The target was a DUF2505 domain-containing protein from Algiphilus, possibly a single domain of it.

Target sequence: MKHSMQSRYPASKAVVLRMFADRAFHERKLTHMGIESFEVLEHSAEDGRFRIKVARDVPVNLPGLKKASGSSRVVHTEDWDLEAGTAAISAEPKGMPLEMWCDARIVDDGDDACVVHYDWEIKASVPVVGRKLEKFVASDMESRAADEVKAGCRFLDDYR

Starting nanobody, numbered sequentially along the chain: QVQLQQSGGGLVQAGGSLRLSCAASGRGFEGKNMGWFRQAPGKEREFVGGITALDGSTTYADSVRGRFTISRDDAKATVYLQMNSLKPEDTAVYYCATISFYLPVTEERYYKIWGQGTQVTVSS

Folding the sequences together gives this model.
Amino acid sequence: MKHSMQSRYPASKAVVLRMFADRAFHERKLTHMGIESFEVLEHSAEDGRFRIKVARDVPVNLPGLKKASGSSRVVHTEDWDLEAGTAAISAEPKGMPLEMWCDARIVDDGDDACVVHYDWEIKASVPVVGRKLEKFVASDMESRAADEVKAGCRFLDDYR
Amino acid sequence: QVQLQQSGGGLVQAGGSLRLSCAASGRGFEGKNMGWFRQAPGKEREFVGGITALDGSTTYADSVRGRFTISRDDAKATVYLQMNSLKPEDTAVYYCATISFYLPVTEERYYKIWGQGTQVTVSS
Repeated sequence: MKHSMQSRYPASKAVVLRMFADRAFHERKLTHMGIESFEVLEHSAEDGRFRIKVARDVPVNLPGLKKASGSSRVVHTEDWDLEAGTAAISAEPKGMPLEMWCDARIVDDGDDACVVHYDWEIKASVPVVGRKLEKFVASDMESRAADEVKAGCRFLDDYR
Repeated sequence: QVQLQQSGGGLVQAGGSLRLSCAASGRGFEGKNMGWFRQAPGKEREFVGGITALDGSTTYADSVRGRFTISRDDAKATVYLQMNSLKPEDTAVYYCATISFYLPVTEERYYKIWGQGTQVTVSS
């Protein structure tokens, strides 16, 4: 399933990229959103690229999906080309029959704002219920997007 | 965002029945698990029961198992709490709330969107 989303920030592309390319921002965002247990598995910032890989534990209860129930580890990776303002993003819920990837790009919207475009692909490897699960994941992403922008905006002034 | 509007409370004698409703409006009811909680005067809020979005599986607190039934009507974006064999101990403000489809319905700390509450009073 393909699912496109947009997030608008009240700052230029350069400011928002500076924020996104800061490991401390990713950690503060998670804490602000109530995620108390996480681990940065990989982090690098070299040659105009920023990469971060974060694992977190999420309680999961998916009735009827025998192998998915009890899975609690989600691995999230972002790999930004800072000059291009583009990223490859993935989320991998361990033990779940879900694969999620995203191409992201940031575009200025005047001098004092920008829009981040997210082109997600969501694939559930489960017979019968796979399309329902993909729809629910997309709906959950939409619900969390506003909260994530709000969390980002809380710290945005530190990067101006 | 989902907004929740509750109805159906009131006064009933012990042994009686009530049906509470929780109607969702706005986008996003699809893919939400629903929970019912209650808070008696001077007590902490407690889990009553929940229903999943994926397959409609239900979970109940031991204190209400066998007396209360949760159902959902996705076409009407509504969840119901049917309360039978009511006892004075069931007197409380009842709340419905939503969480994401993959989260356990019993974990109150994950619920972000709550209904306004409905008073249920059971007289002896």

All structures and effects described here are computational predictions, and none has been tested in the laboratory.

## Variant 1: p.Tyr102Glu

The swap p.Tyr102Glu in CDR3 greatly reduced predicted binding. The tyrosine had rested against target Val58, Val60 and Leu62, while its backbone hydrogen-bonded to that of target Asn61. With glutamate, the model could not place the nanobody reliably. A charged carboxylate was probably a poor substitute for a ring on this nonpolar stretch, and the starting design remained the parent sequence.

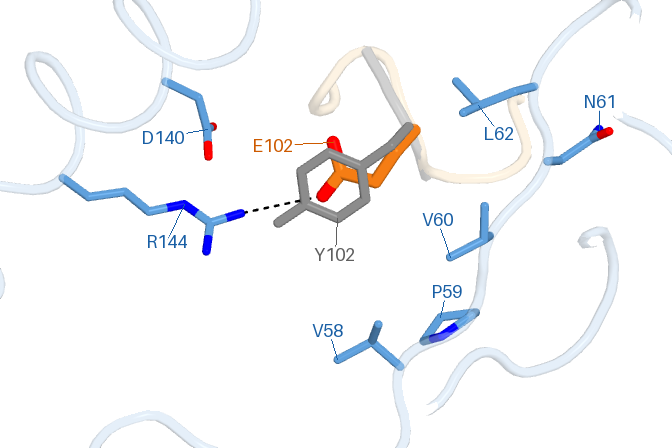
Close-up of p.Tyr102Glu near target Val58 to Leu62, Asp140 and Arg144, with the old side chain gray, the new one orange and target residues blue. The close-ups each come from a single predicted structure, whose polar contacts are dashed; only those that persist from model to model count as bonds in the text.

## Variant 2: p.Ile99Gly

Predicted binding was unchanged by p.Ile99Gly, also in CDR3. Neither residue made a lasting contact with the target, which may explain why removing the whole side chain mattered so little. Binder Tyr102 lost its contact with target Val60 at no evident cost. Ile99 was retained.

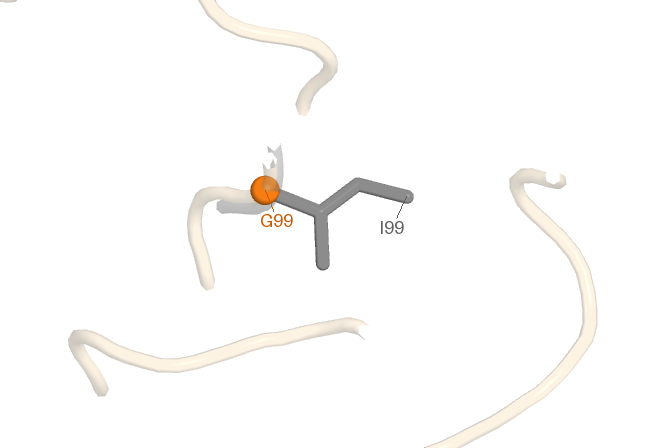
Close-up of p.Ile99Gly, with no target residue near enough to be drawn.

## Variant 3: p.Leu103Ile

With p.Leu103Ile in CDR3, predicted affinity increased. Both isomers lay against target Pro59, so the contacts changed only elsewhere. Binder Tyr102 gained a hydrogen bond to target Arg144, and binder Leu54 and Pro104 reached target Pro63 and Val60, respectively. Binder Ser57 left target Pro63, and Tyr102 left target Val58.

Isoleucine branches closer to the backbone than leucine and restricts it more, which may have settled the loop favorably. This variant became the parent sequence.

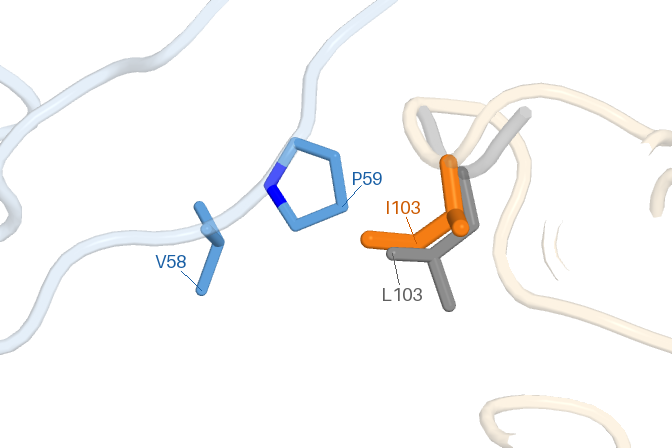
Close-up of p.Leu103Ile beside target Val58 and Pro59.

## Variant 4: p.Tyr102Leu

The p.Tyr102Leu variant underperformed the parent sequence in silico. Leucine preserved the backbone hydrogen bond with target Asn61 and touched target Leu62 and Met96, while binder Phe101 gained contact with target Asp140. Lacking a hydroxyl, however, it could not make tyrosine's hydrogen bond to target Arg144. Nonpolar character alone seemed insufficient here, and Tyr102 stayed.

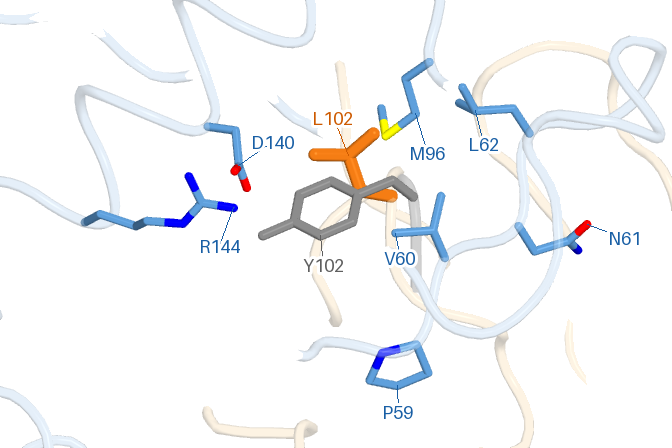
Close-up of p.Tyr102Leu with target Pro59 to Leu62, Met96, Asp140 and Arg144.

## Variant 5: p.Phe101Met

The predicted effect of p.Phe101Met in CDR3 was strongly negative. Phenylalanine had nestled between Leu62, on a target loop, and Leu133, Phe136 and Val137, on a target helix. The methionine variant had no dependable binding orientation. Although also hydrophobic, methionine is slender and flexible, and it probably could not fill this site as a rigid ring did. The swap was discarded.

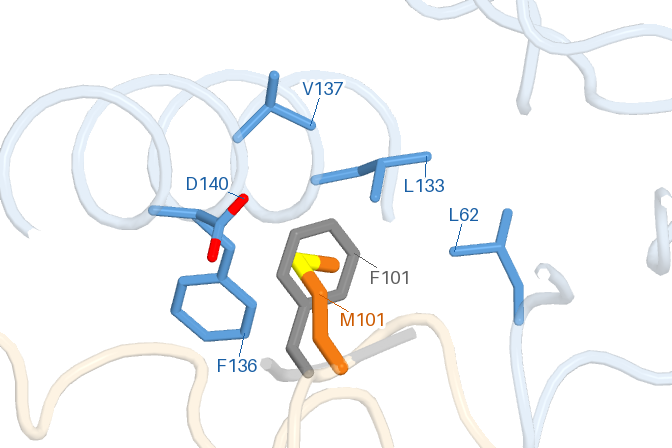
Close-up of p.Phe101Met among target Leu62, Leu133, Phe136, Val137 and Asp140.

## Variant 6: p.Leu54Asn

In CDR2, p.Leu54Asn made predicted binding much weaker. Leucine had leaned on target Pro63, Lys132 and Phe136, with a backbone hydrogen bond to Lys132. With asparagine, the modelled complex became too uncertain to interpret. The two side chains are similar in size, so the likely problem was a polar amide on a largely nonpolar surface. The parent sequence kept Leu54.

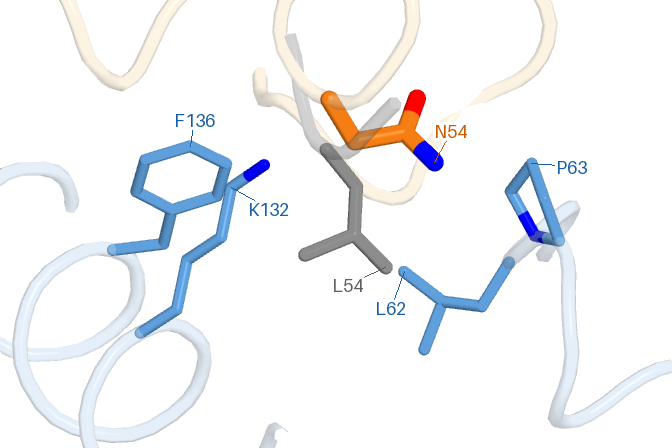
Close-up of p.Leu54Asn with target Leu62, Pro63, Lys132 and Phe136.

## Variant 7: p.Ala53Ile

Predicted affinity decreased with p.Ala53Ile in CDR2. Like alanine, isoleucine touched target Phe136, but the surrounding contacts shifted. Binder Thr52 left target Pro63, and binder Tyr102 lost its hydrogen bond to target Arg144. New links from binder Lys32, Leu54 and Lys112 to target Asp140, Leu62 and Met33, respectively, did not compensate. The extra bulk may have nudged the nanobody out of its preferred fit, and the swap was not kept.

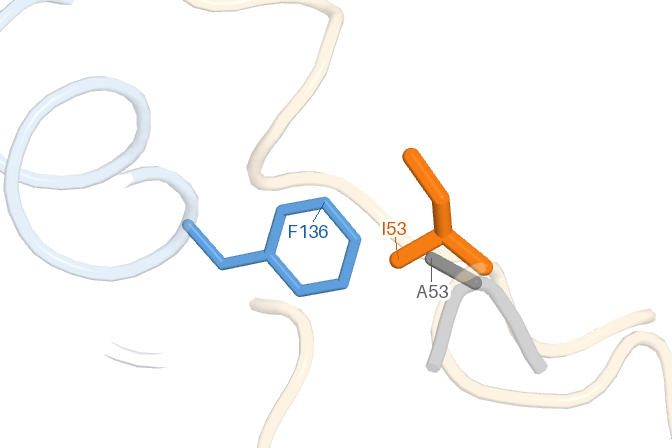
Close-up of p.Ala53Ile against target Phe136.

## Variant 8: p.Tyr102Asp

The swap p.Tyr102Asp sharply reduced predicted binding. Aspartate kept the backbone hydrogen bond with target Asn61 and touched target Leu62, but did not bond to target Arg144 despite their opposite charges. Salt bridges appeared from binder Lys32 to target Asp140 and from binder Arg109 to target Glu36, without rescuing the variant.

Both acids had now fared very poorly at this position and leucine less poorly, suggesting that the site valued a large ring and disfavored negative charge. Tyrosine remained.

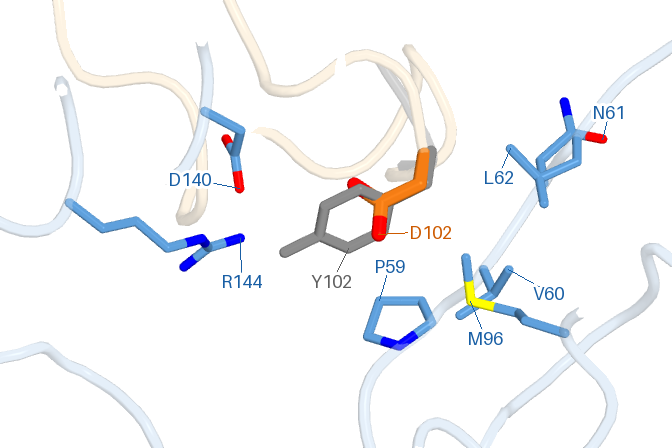
Close-up of p.Tyr102Asp with target Pro59 to Leu62, Met96, Asp140 and Arg144.

## Variant 9: p.Ser100Asn

Predicted binding was weaker with p.Ser100Asn in CDR3. Asparagine reproduced serine's hydrogen bond to target Asp140, but others disappeared: binder Lys32 to target Ser143, and binder Tyr102 to target Arg144. The longer side chain may have kept its own partner at the expense of the spacing its neighbors needed. The parent sequence was left as it was.

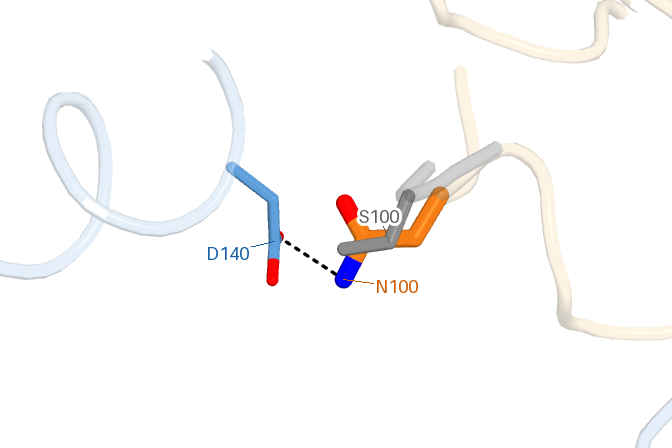
Close-up of p.Ser100Asn beside target Asp140.

## Variant 10: p.Leu54Trp

The p.Leu54Trp variant outperformed the parent sequence in silico. Tryptophan kept leucine's contacts with target Lys132 and Phe136, including the backbone hydrogen bond. It gave up target Pro63 and spread across target Leu62, Leu65, Val129 and Leu133. Its broad indole ring probably buried more of the hydrophobic surface between loop and helix.

Elsewhere, binder Gly28 gained a backbone hydrogen bond to target Ser139, and binder Phe101 met target Asp140. Binder Thr52, Tyr102 and Ile103 lost their respective links to target Pro63, Arg144 and Pro59, so tyrosine's bond to Arg144 was apparently dispensable. Trp54 joined Ile103 in the parent sequence.

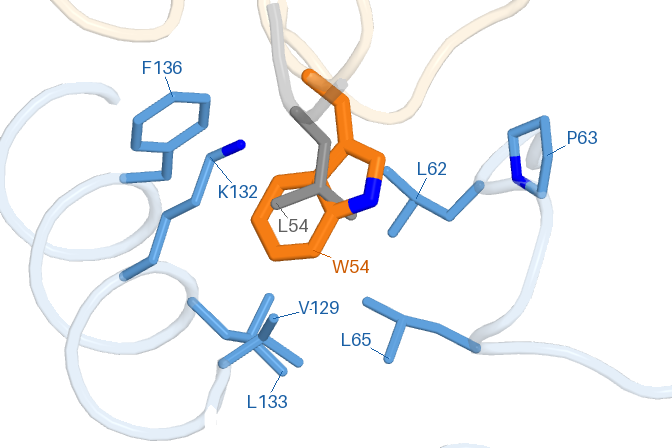
Close-up of p.Leu54Trp among target Leu62, Pro63, Leu65, Val129, Lys132, Leu133 and Phe136.

## Variant 11: p.Gly28Ser

In CDR1, p.Gly28Ser had a neutral predicted effect. Glycine's backbone hydrogen bond to target Ser139 vanished and serine found no stable partner, while binder Ile103 regained target Pro59. Either the lost bond contributed little or the two changes offset each other. Gly28 was kept.

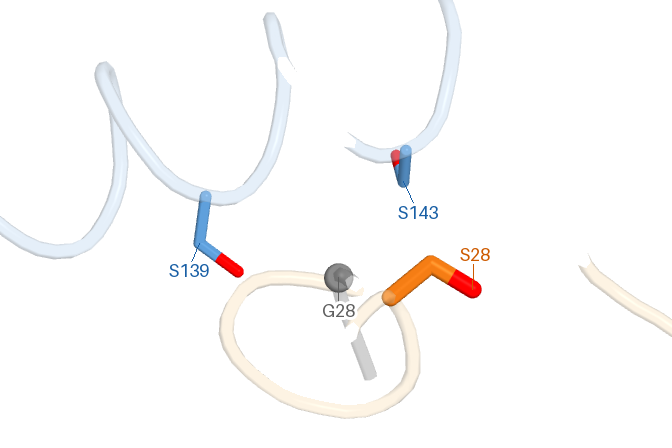
Close-up of p.Gly28Ser near target Ser139 and Ser143.

## Variant 12: p.Asp55Asn

The CDR2 swap p.Asp55Asn left predicted affinity about the same. Aspartate and asparagine each only grazed target Pro63, so the negative charge seemed to matter little at this edge of the interface. The swap was not carried forward.

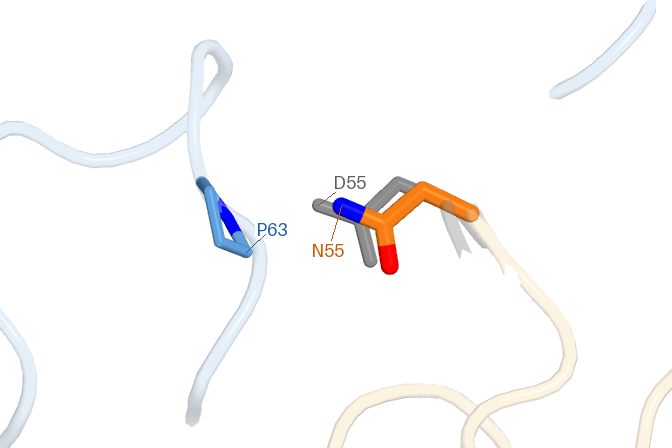
Close-up of p.Asp55Asn near target Pro63.

## Variant 13: p.Glu107Asp

Predicted binding was essentially unchanged with p.Glu107Asp in CDR3. Glutamate had rested on target Pro59, which the shorter aspartate merely brushed. Binder Ile103 returned to that proline and binder Arg27 met target Glu142, perhaps making up for a modest loss. The parent sequence retained glutamate.

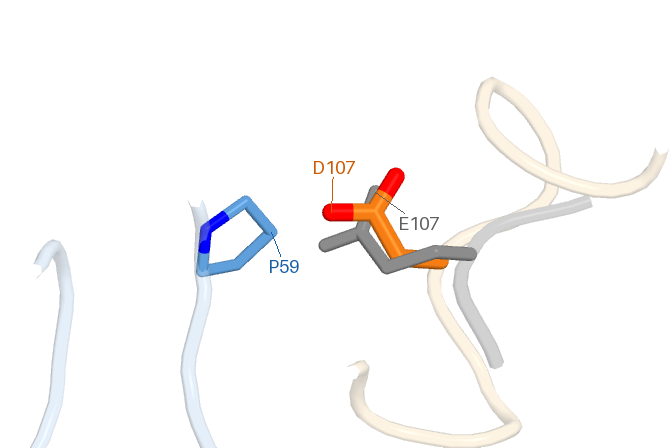
Close-up of p.Glu107Asp near target Pro59.

## Variant 14: p.Trp54Tyr

Predicted affinity decreased steeply with p.Trp54Tyr. Tyrosine held on to target Leu62, Leu65 and Phe136 and to the backbone hydrogen bond with target Lys132. It also touched target Gly64, and binder Ile103 regained target Pro59. However, tryptophan's packing against target Val129, Lys132 and Leu133 was gone.

An aromatic ring alone was therefore not enough. Tyrosine covered less of the helix and, like asparagine earlier, may have brought a polar tip into a site better suited to nonpolar surface. Trp54 stayed.

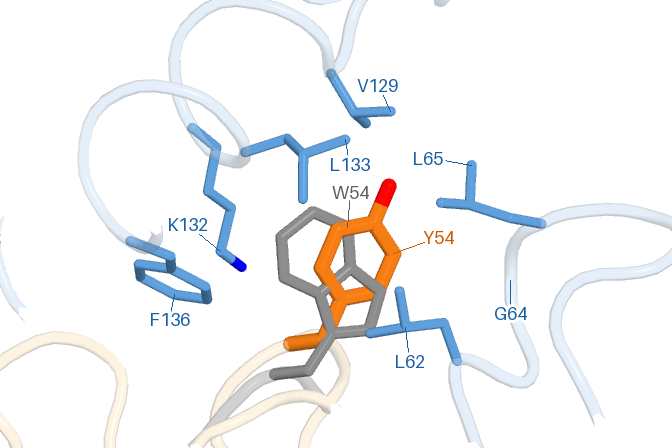
Close-up of p.Trp54Tyr among target Leu62, Gly64, Leu65, Val129, Lys132, Leu133 and Phe136.

## Variant 15: p.Lys32Ala

The swap p.Lys32Ala in CDR1 improved predicted binding. Lysine had formed a salt bridge with target Asp140 and had both touched and hydrogen-bonded to target Ser143, whereas alanine made no lasting contact. Instead, framework residues Gln1 and Val2 of the binder engaged target Glu142 and Ser143, respectively, and binder Arg27 settled against Glu142.

Removing the long side chain may have let this edge of the nanobody approach the helix more closely. A salt bridge can also yield little net benefit, because both charges must shed water to form it. Ala32 entered the parent sequence.

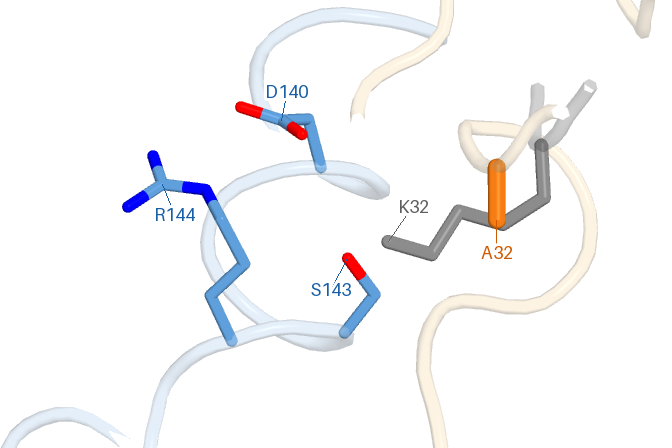
Close-up of p.Lys32Ala near target Asp140, Ser143 and Arg144.

## Variant 16: p.Ile103Leu

The predicted effect of the reversion p.Ile103Leu was negative. Leucine pressed against target Pro59, which isoleucine had only skimmed. Yet binder Pro104 lost target Val60, binder Glu107 lost target Pro59, and the salt bridge from binder Arg109 to target Glu36 broke. As in variant 3, isoleucine seemed to help by positioning the rest of CDR3, and it was retained.

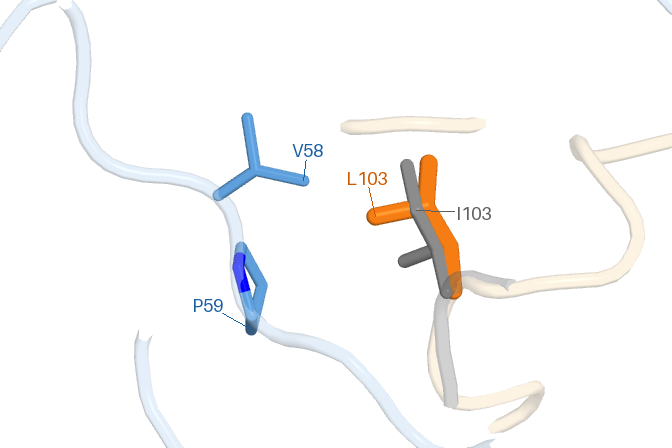
Close-up of p.Ile103Leu beside target Val58 and Pro59.

## The resulting design

The best design was variant 15, which combined p.Leu103Ile, p.Leu54Trp and p.Lys32Ala. Its predicted binding was much stronger than that of the starting nanobody, and its interface was modelled with confidence.

Final sequence: QVQLQQSGGGLVQAGGSLRLSCAASGRGFEGANMGWFRQAPGKEREFVGGITAWDGSTTYADSVRGRFTISRDDAKATVYLQMNSLKPEDTAVYYCATISFYIPVTEERYYKIWGQGTQVTVSS

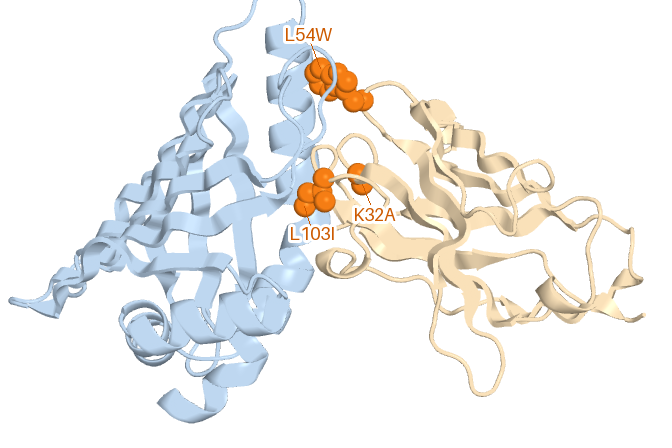
The whole final complex, with the target pale blue, the binder pale orange and the side chains that differ from the start as orange spheres.

## What the predictions favored

The predictions favored filling the hydrophobic surface between the target's Leu62 loop and its Leu133 and Phe136 helix with large nonpolar rings, supplied by binder Trp54 and Phe101. Beside them, binder Tyr102 covered target Val60 and Leu62 and paired its backbone with target Asn61. These three positions appeared to carry the interface, with Ile103 probably shaping CDR3 over target Pro59.

Around this core, small side chains were preferred: binder Ala53 against target Phe136, binder Ser100 as a compact hydrogen-bonding partner for target Asp140 and Arg144, and binder Ala32, which seemed to leave room for the nanobody's N-terminus. Binder positions 28, 55, 99 and 107 tolerated the one swap tried at each, without benefit.

The changes to avoid in the binder, according to the predictions, were above all an acid at 102, methionine at 101, and asparagine or tyrosine at 54. Leucine at 102 or 103 and added bulk at 53 or 100 were also disfavored. Extra salt bridges did not make up for a poorer fit in the core.